A phenylalanine on one of the target's helices marks this binding site, which continues across a neighbouring loop to a lysine and a tyrosine on the strands. The target is an HTH iclR-type domain-containing protein, and an 81-residue minibinder meets it with helices 2 and 3.

Target sequence: MREPAPWMQMPIDDRILEALDTSGLVLSPSVIAFNIDKSRSEVNRRLSELVDHGFVERVKRGYYEITNAGKQYLAGDIDPNDI

Starting binder: MSKKERAKELAKEFAELTKEAIEIMETADPDQTKILYALIFEGEKAKEEYLASGYDDDDEEAFLIDINNLKKLIEQIRKEQ

Modelled complex:
């Protein structure tokens, strides 16, 4: 069972990571927001935090991909406080 | 190949992928349908921006990402069927 870090906002951060991980795709904030039923503005803010903590990578402007660290977090394999 | 001819080729590929996606939606589960729909919508926007910019390289790159996303998702769903 994974445990969120104090900097994470739940459930939105899990939903973003799950959308990226399950699809295995390089997604825009608009596509993510639509799929997890959140605003694009809110998803944008959370993507910035997830990038800063190494769970998500910005491939180019407007396109994001989950990192190996993000996948390990979802699997319960790492303590997000150590990233 | 001219930029215009290149753009026509990419738009044609996206249209064919869109047709495949719509066909797959008839048998896909709700979560797959939702992301297929979102990818079609995003790809249409990326296409329009690419065409409107006069085939700008940055817009081409974005459109190619959306094309590849749709292609990969279709392949994933077909493997599950």
């Amino acid at each position: 069972m994974r445990e969120p870090a104090p900097w994470m906002q739940m459930p939105i951060d899990d939903r973003i990571l799950e959308a990226l991980d399950t699809s295995g795709l390089v997604l825009s904030p608009s596509v993510i927001a639509f799929n997890i039923d959140k605003s694009r503005s809110e998803v944008n803010r959370r993507l910035s935090e997830l990038v800063d903590h190494g769970f998500v990578e910005r491939v180019k402007r407007g396109y994001y991909e989950i990192t190996n660290a993000g996948k390990q977090y979802l699997a319960g394999d790492i303590d997000p406080n150590d990233i | 190949m001219s930029k215009k001819e290149r753009a026509k080729e990419l738009a044609k590929e996206f249209a064919e992928l869109t047709k495949e996606a719509i066909e797959i939606m008839e048998t896909a589960d709700p979560d797959q349908t939702k992301i297929l729909y979102a990818l079609i919508f995003e790809g249409e926007k990326a296409k329009e921006e690419y065409l409107a910019s006069g085939y700008d390289d940055d817009d081409e790159e974005a459109f190619l990402i959306d094309i590849n996303n749709l292609k990969k998702l279709i392949e994933q769903i077909r493997k599950e069927q």

All structures and binding effects described here are computed, and however reasonable they look, none has been measured. Each design makes one change to the parent, the best binder so far, and is compared with it.

## Design 1: I35V

Binder I35, on helix 2, only grazes target S23, L25 and N35. Shortening it to valine is predicted to be deleterious. V35 packs against target N35 and makes a backbone hydrogen bond to it, so the contacts offer no clear explanation.

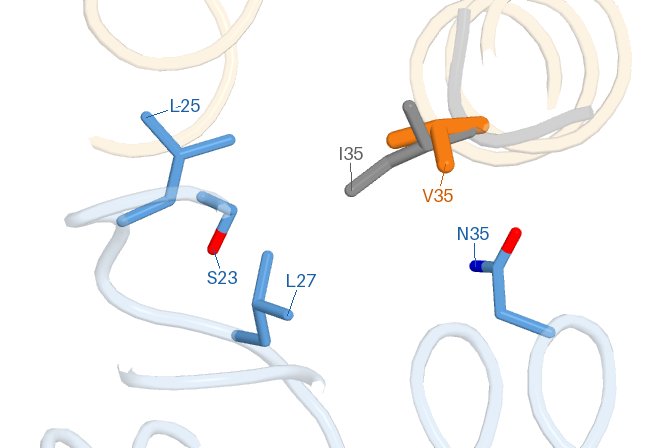
I35V near target S23, L25, L27 and N35, with the old side chain gray, the new one orange and target residues blue. These views use one predicted model apiece and draw its polar contacts as dashes; only those that persist from model to model count as bonds in the text.

## Design 2: L73Y

L73, on binder helix 3, has no lasting contact with the target. With tyrosine here, the design is expected to be a much weaker binder. Y73 reaches target L25, while binder L39 shifts from target V31 to L25. The bulky ring may disturb how the helices sit.

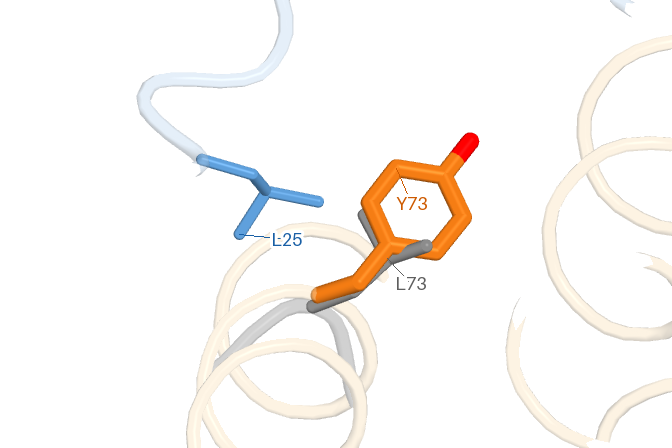
L73Y beside target L25.

## Design 3: E61D

Binder E61, on helix 3, rests against target K60. Aspartate is predicted to be neutral. It keeps the charge and the contact, which apparently suffices, although binder K72 loses its hydrogen bond to the backbone of target G24.

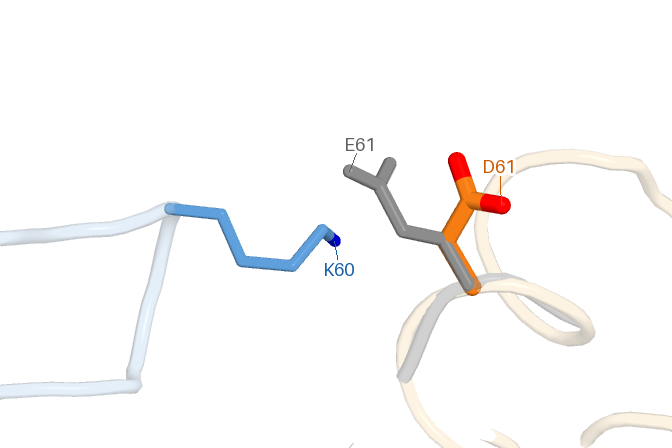
E61D beside target K60.

## Design 4: Y37I

Y37, on binder helix 2, packs against target F34. Replacing it with isoleucine leaves predicted binding about the same. I37 makes no steady target contact, suggesting that this aromatic pairing is dispensable.

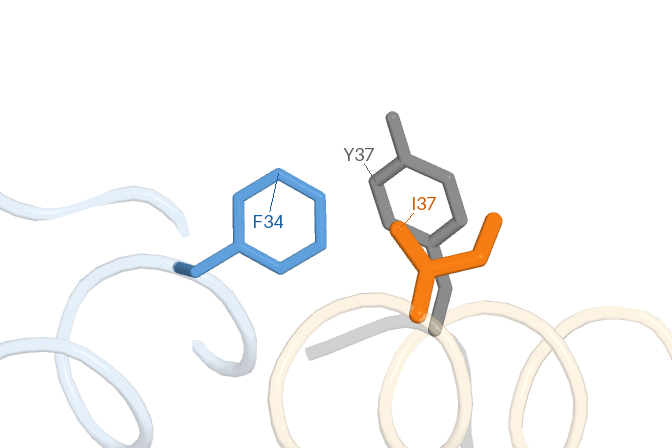
Y37I beside target F34.

## Design 5: A38E

Binder A38, on helix 2, sits against target V31 and F34. Glutamate is predicted to be strongly deleterious, and the complex can no longer be modelled with confidence. A long, charged side chain probably fits poorly against these two hydrophobic residues.

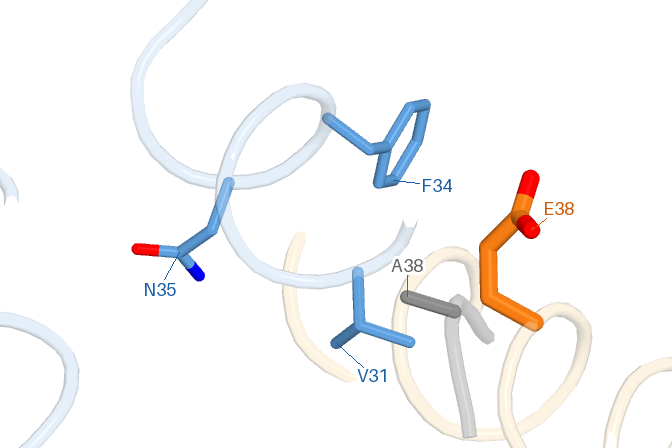
A38E near target V31, F34 and N35.

## Design 6: D58E

D58, on binder helix 3, lies just within reach of target K60. Lengthening it to glutamate is predicted to be neutral. E58 forms a salt bridge with the lysine, but an exposed ion pair may gain little over competing water.

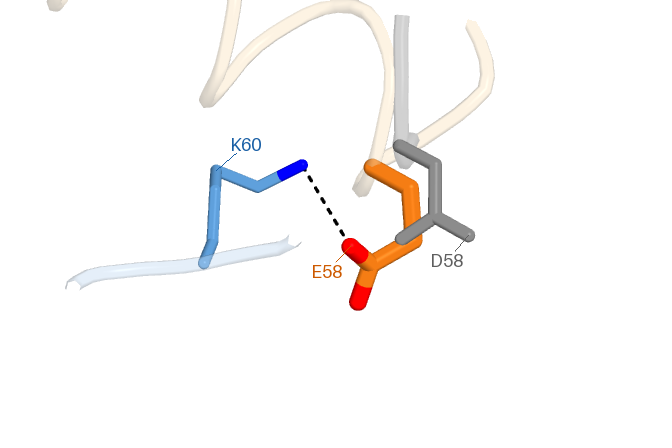
D58E beside target K60.

## Design 7: E42Q

Binder E42, on helix 2, hydrogen-bonds to target S28 and packs against V31. The glutamine design is expected to bind about as well as the parent. Q42 keeps both interactions and adds packing and a backbone hydrogen bond with S28, while binder L39 loses target V31. Hydrogen bonding seems to matter more here than charge.

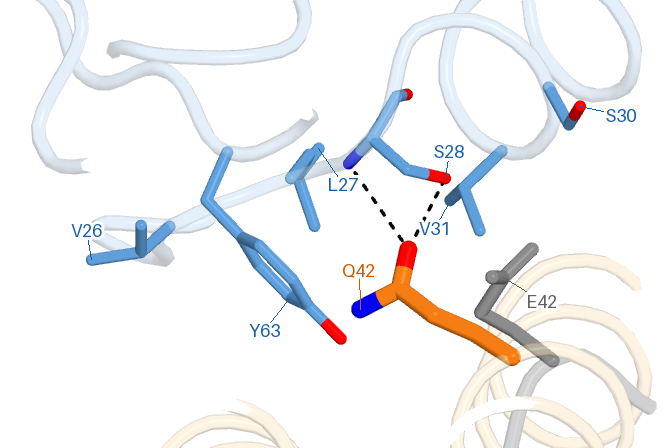
E42Q among target V26, L27, S28, S30, V31 and Y63.

## Design 8: K34V

K34, on binder helix 2, lies along target F34 and N35 and forms a salt bridge with D37. Valine is expected to give a weaker binder. Only the contact with target F34 survives, so the lost reach and charge are the likely cause.

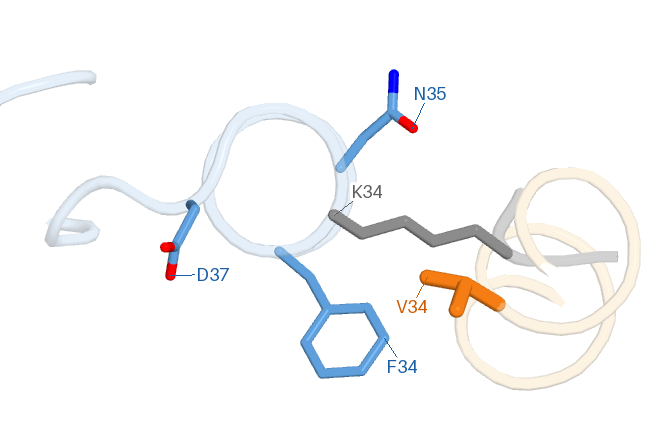
K34V near target F34, N35 and D37.

## Design 9: N69D

Binder N69, on helix 3, packs against target L25 and hydrogen-bonds to the backbone of V26. Aspartate, though nearly the same shape, is predicted to be highly deleterious, and no reliable binding arrangement emerges. It cannot donate a hydrogen bond as the amide can, and it probably forces a charge against the loop.

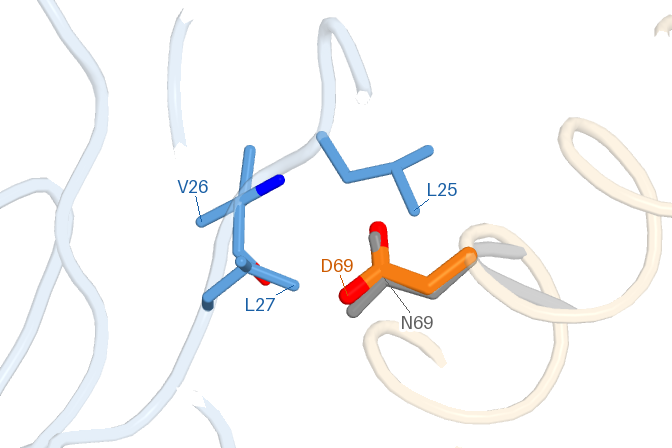
N69D, laid onto the parent's pose, near target L25, V26 and L27.

## Design 10: A38T

Threonine now replaces binder A38, the alanine against target V31 and F34. The design is expected to be a weaker binder. T38 retains both contacts, but binder Y37 loses target F34, suggesting that even modest extra bulk crowds this spot.

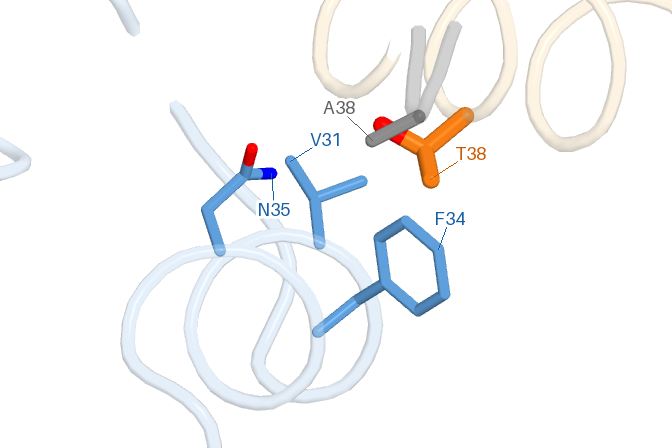
A38T near target V31, F34 and N35.

## Design 11: Q76N

Q76, near the end of binder helix 3, hydrogen-bonds to the backbone of target S23. The change to asparagine is predicted to be neutral. The shorter amide only brushes S23, so this peripheral bond probably contributes little.

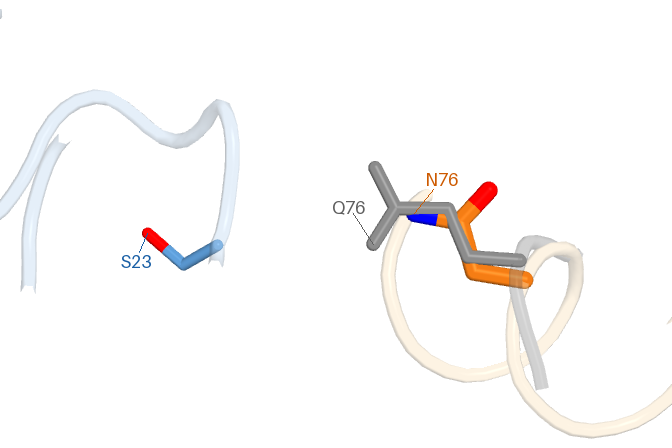
Q76N beside target S23.

## Design 12: D58T

Binder D58, in marginal contact with target K60, becomes threonine. This is predicted to be deleterious. T58 has no steady partner, although binder E61 gains a salt bridge with target K60. Since glutamate is tolerated at 58, negative charge there may be what counts.

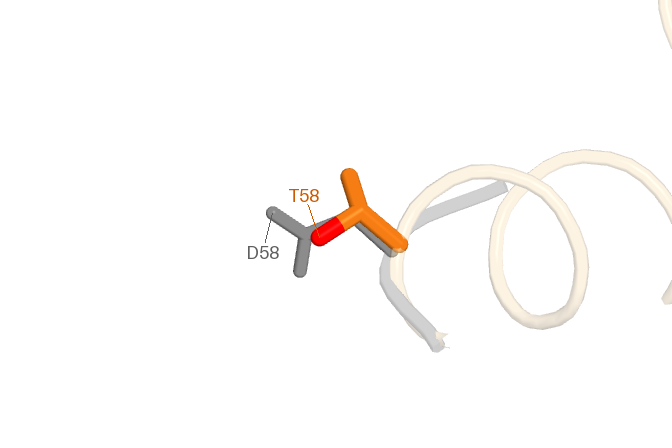
D58T, with no target residue close enough to be drawn.

## Design 13: A62S

A62, on binder helix 3, packs against target Y63. With serine, the design is expected to be a stronger binder, and it becomes the parent. S62 keeps that packing and hydrogen-bonds to target K60, which also gains a salt bridge from binder E61. The hydroxyl likely helps by supplying a polar partner with little added bulk.

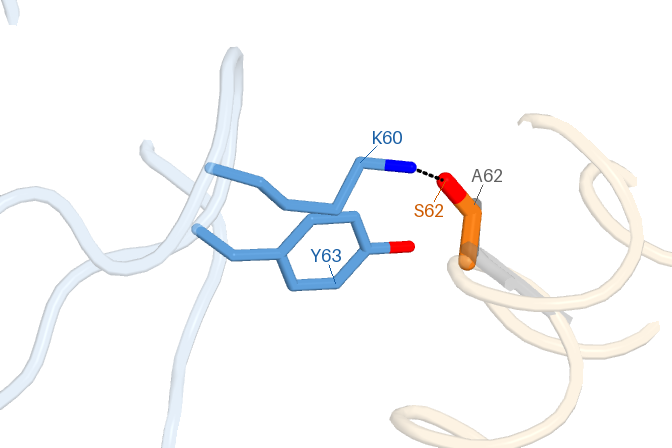
A62S beside target K60 and Y63.

## Design 14: A38I

In the new parent, binder A38 still faces target V31 and F34. Isoleucine here is expected to make a far weaker binder. I38 touches both, but binder Y37 again loses target F34. With charged, polar and hydrophobic replacements all unfavorable, size is the likely constraint.

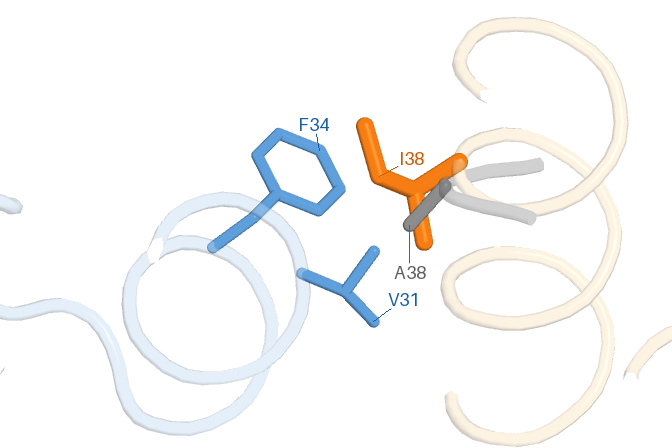
A38I beside target V31 and F34.

## Design 15: D66E

Binder D66, on helix 3, packs against target Y63 and hydrogen-bonds to it. Glutamate is predicted to be beneficial and is carried forward alongside S62. E66 makes the same contacts, while binder E42 gains packing with target S28 and binder E61 loses its salt bridge with target K60. The longer side chain may reach the tyrosine more comfortably, and glutamate generally suits helices better, but the contacts do not settle the cause.

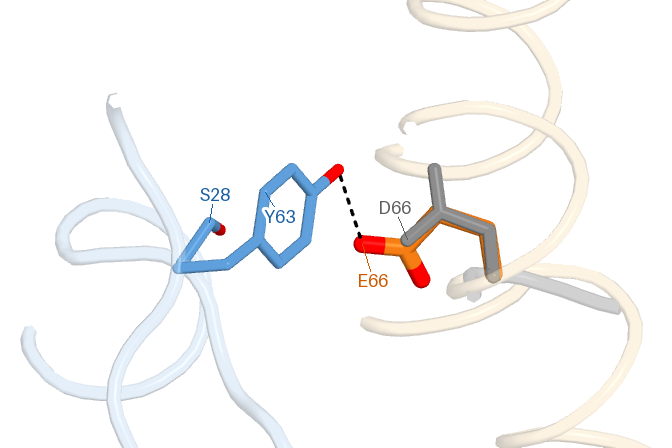
D66E near target S28 and Y63.

## Design 16: Q76T

Threonine replaces binder Q76, which bonds to the backbone of target S23. The predicted effect is neutral. T76 makes no lasting target contact, again suggesting that this edge of the interface is optional.

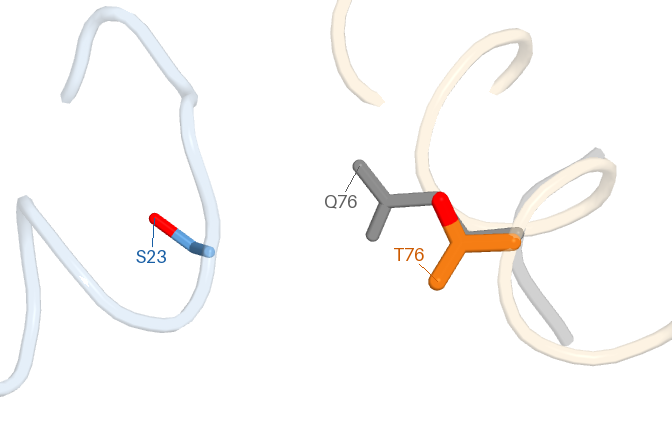
Q76T beside target S23.

## Design 17: K34R

In this parent, binder K34 packs against target F34 and N35, hydrogen-bonds to the N35 backbone and pairs with D37. Arginine is expected to give neither a stronger nor a weaker binder. R34 gives up the salt bridge but packs against target F34 and bonds to the backbones of F34 and N35. Either long, basic side chain seems able to serve, using different partners.

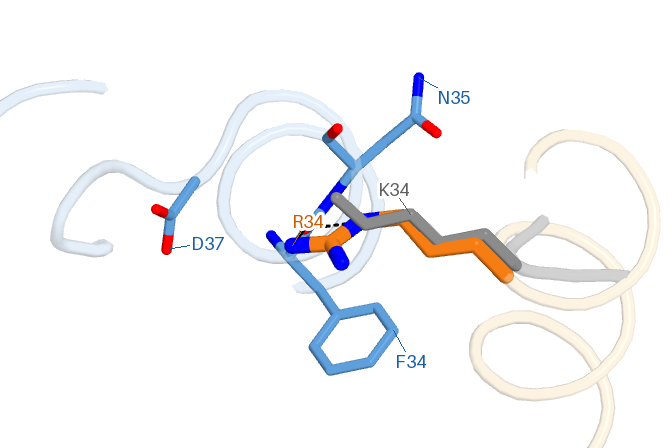
K34R near target F34, N35 and D37.

## What the target wants

The best design is design 15, which combines A62S and D66E and is expected to be a much stronger binder than the starting sequence.

Final binder: MSKKERAKELAKEFAELTKEAIEIMETADPDQTKILYALIFEGEKAKEEYLASGYDDDDEESFLIEINNLKKLIEQIRKEQ

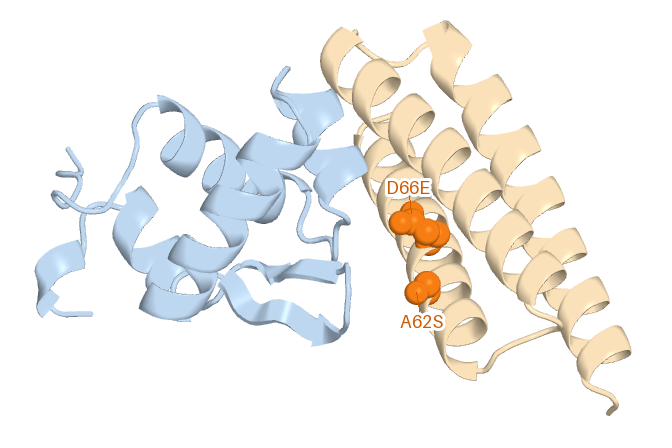
The final complex, with the target pale blue, the binder pale orange and the side chains that differ from the start as orange spheres.

On binder helix 2, the predictions favor alanine at 38 against target V31 and F34, lysine or arginine at 34 near target F34 and N35, and glutamate or glutamine at 42 to bond with target S28.

On helix 3, they favor asparagine at 69 against the target loop, with serine at 62 and glutamate at 66 to engage target K60 and Y63. They also favor an acidic residue at 58, where the final design's aspartate forms salt bridges with target K60 and R61. Binder I65 packs against target V26, K60 and Y63, though its importance is untested. Positions 37, 61 and 76 tolerate the replacements tried.

The changes to avoid, on these predictions, are added bulk at 38, aspartate at 69, tyrosine at 73, valine at 34 or 35, and threonine at 58. An extra contact does not guarantee a predicted gain, and both gains here come from small adjustments facing target Y63.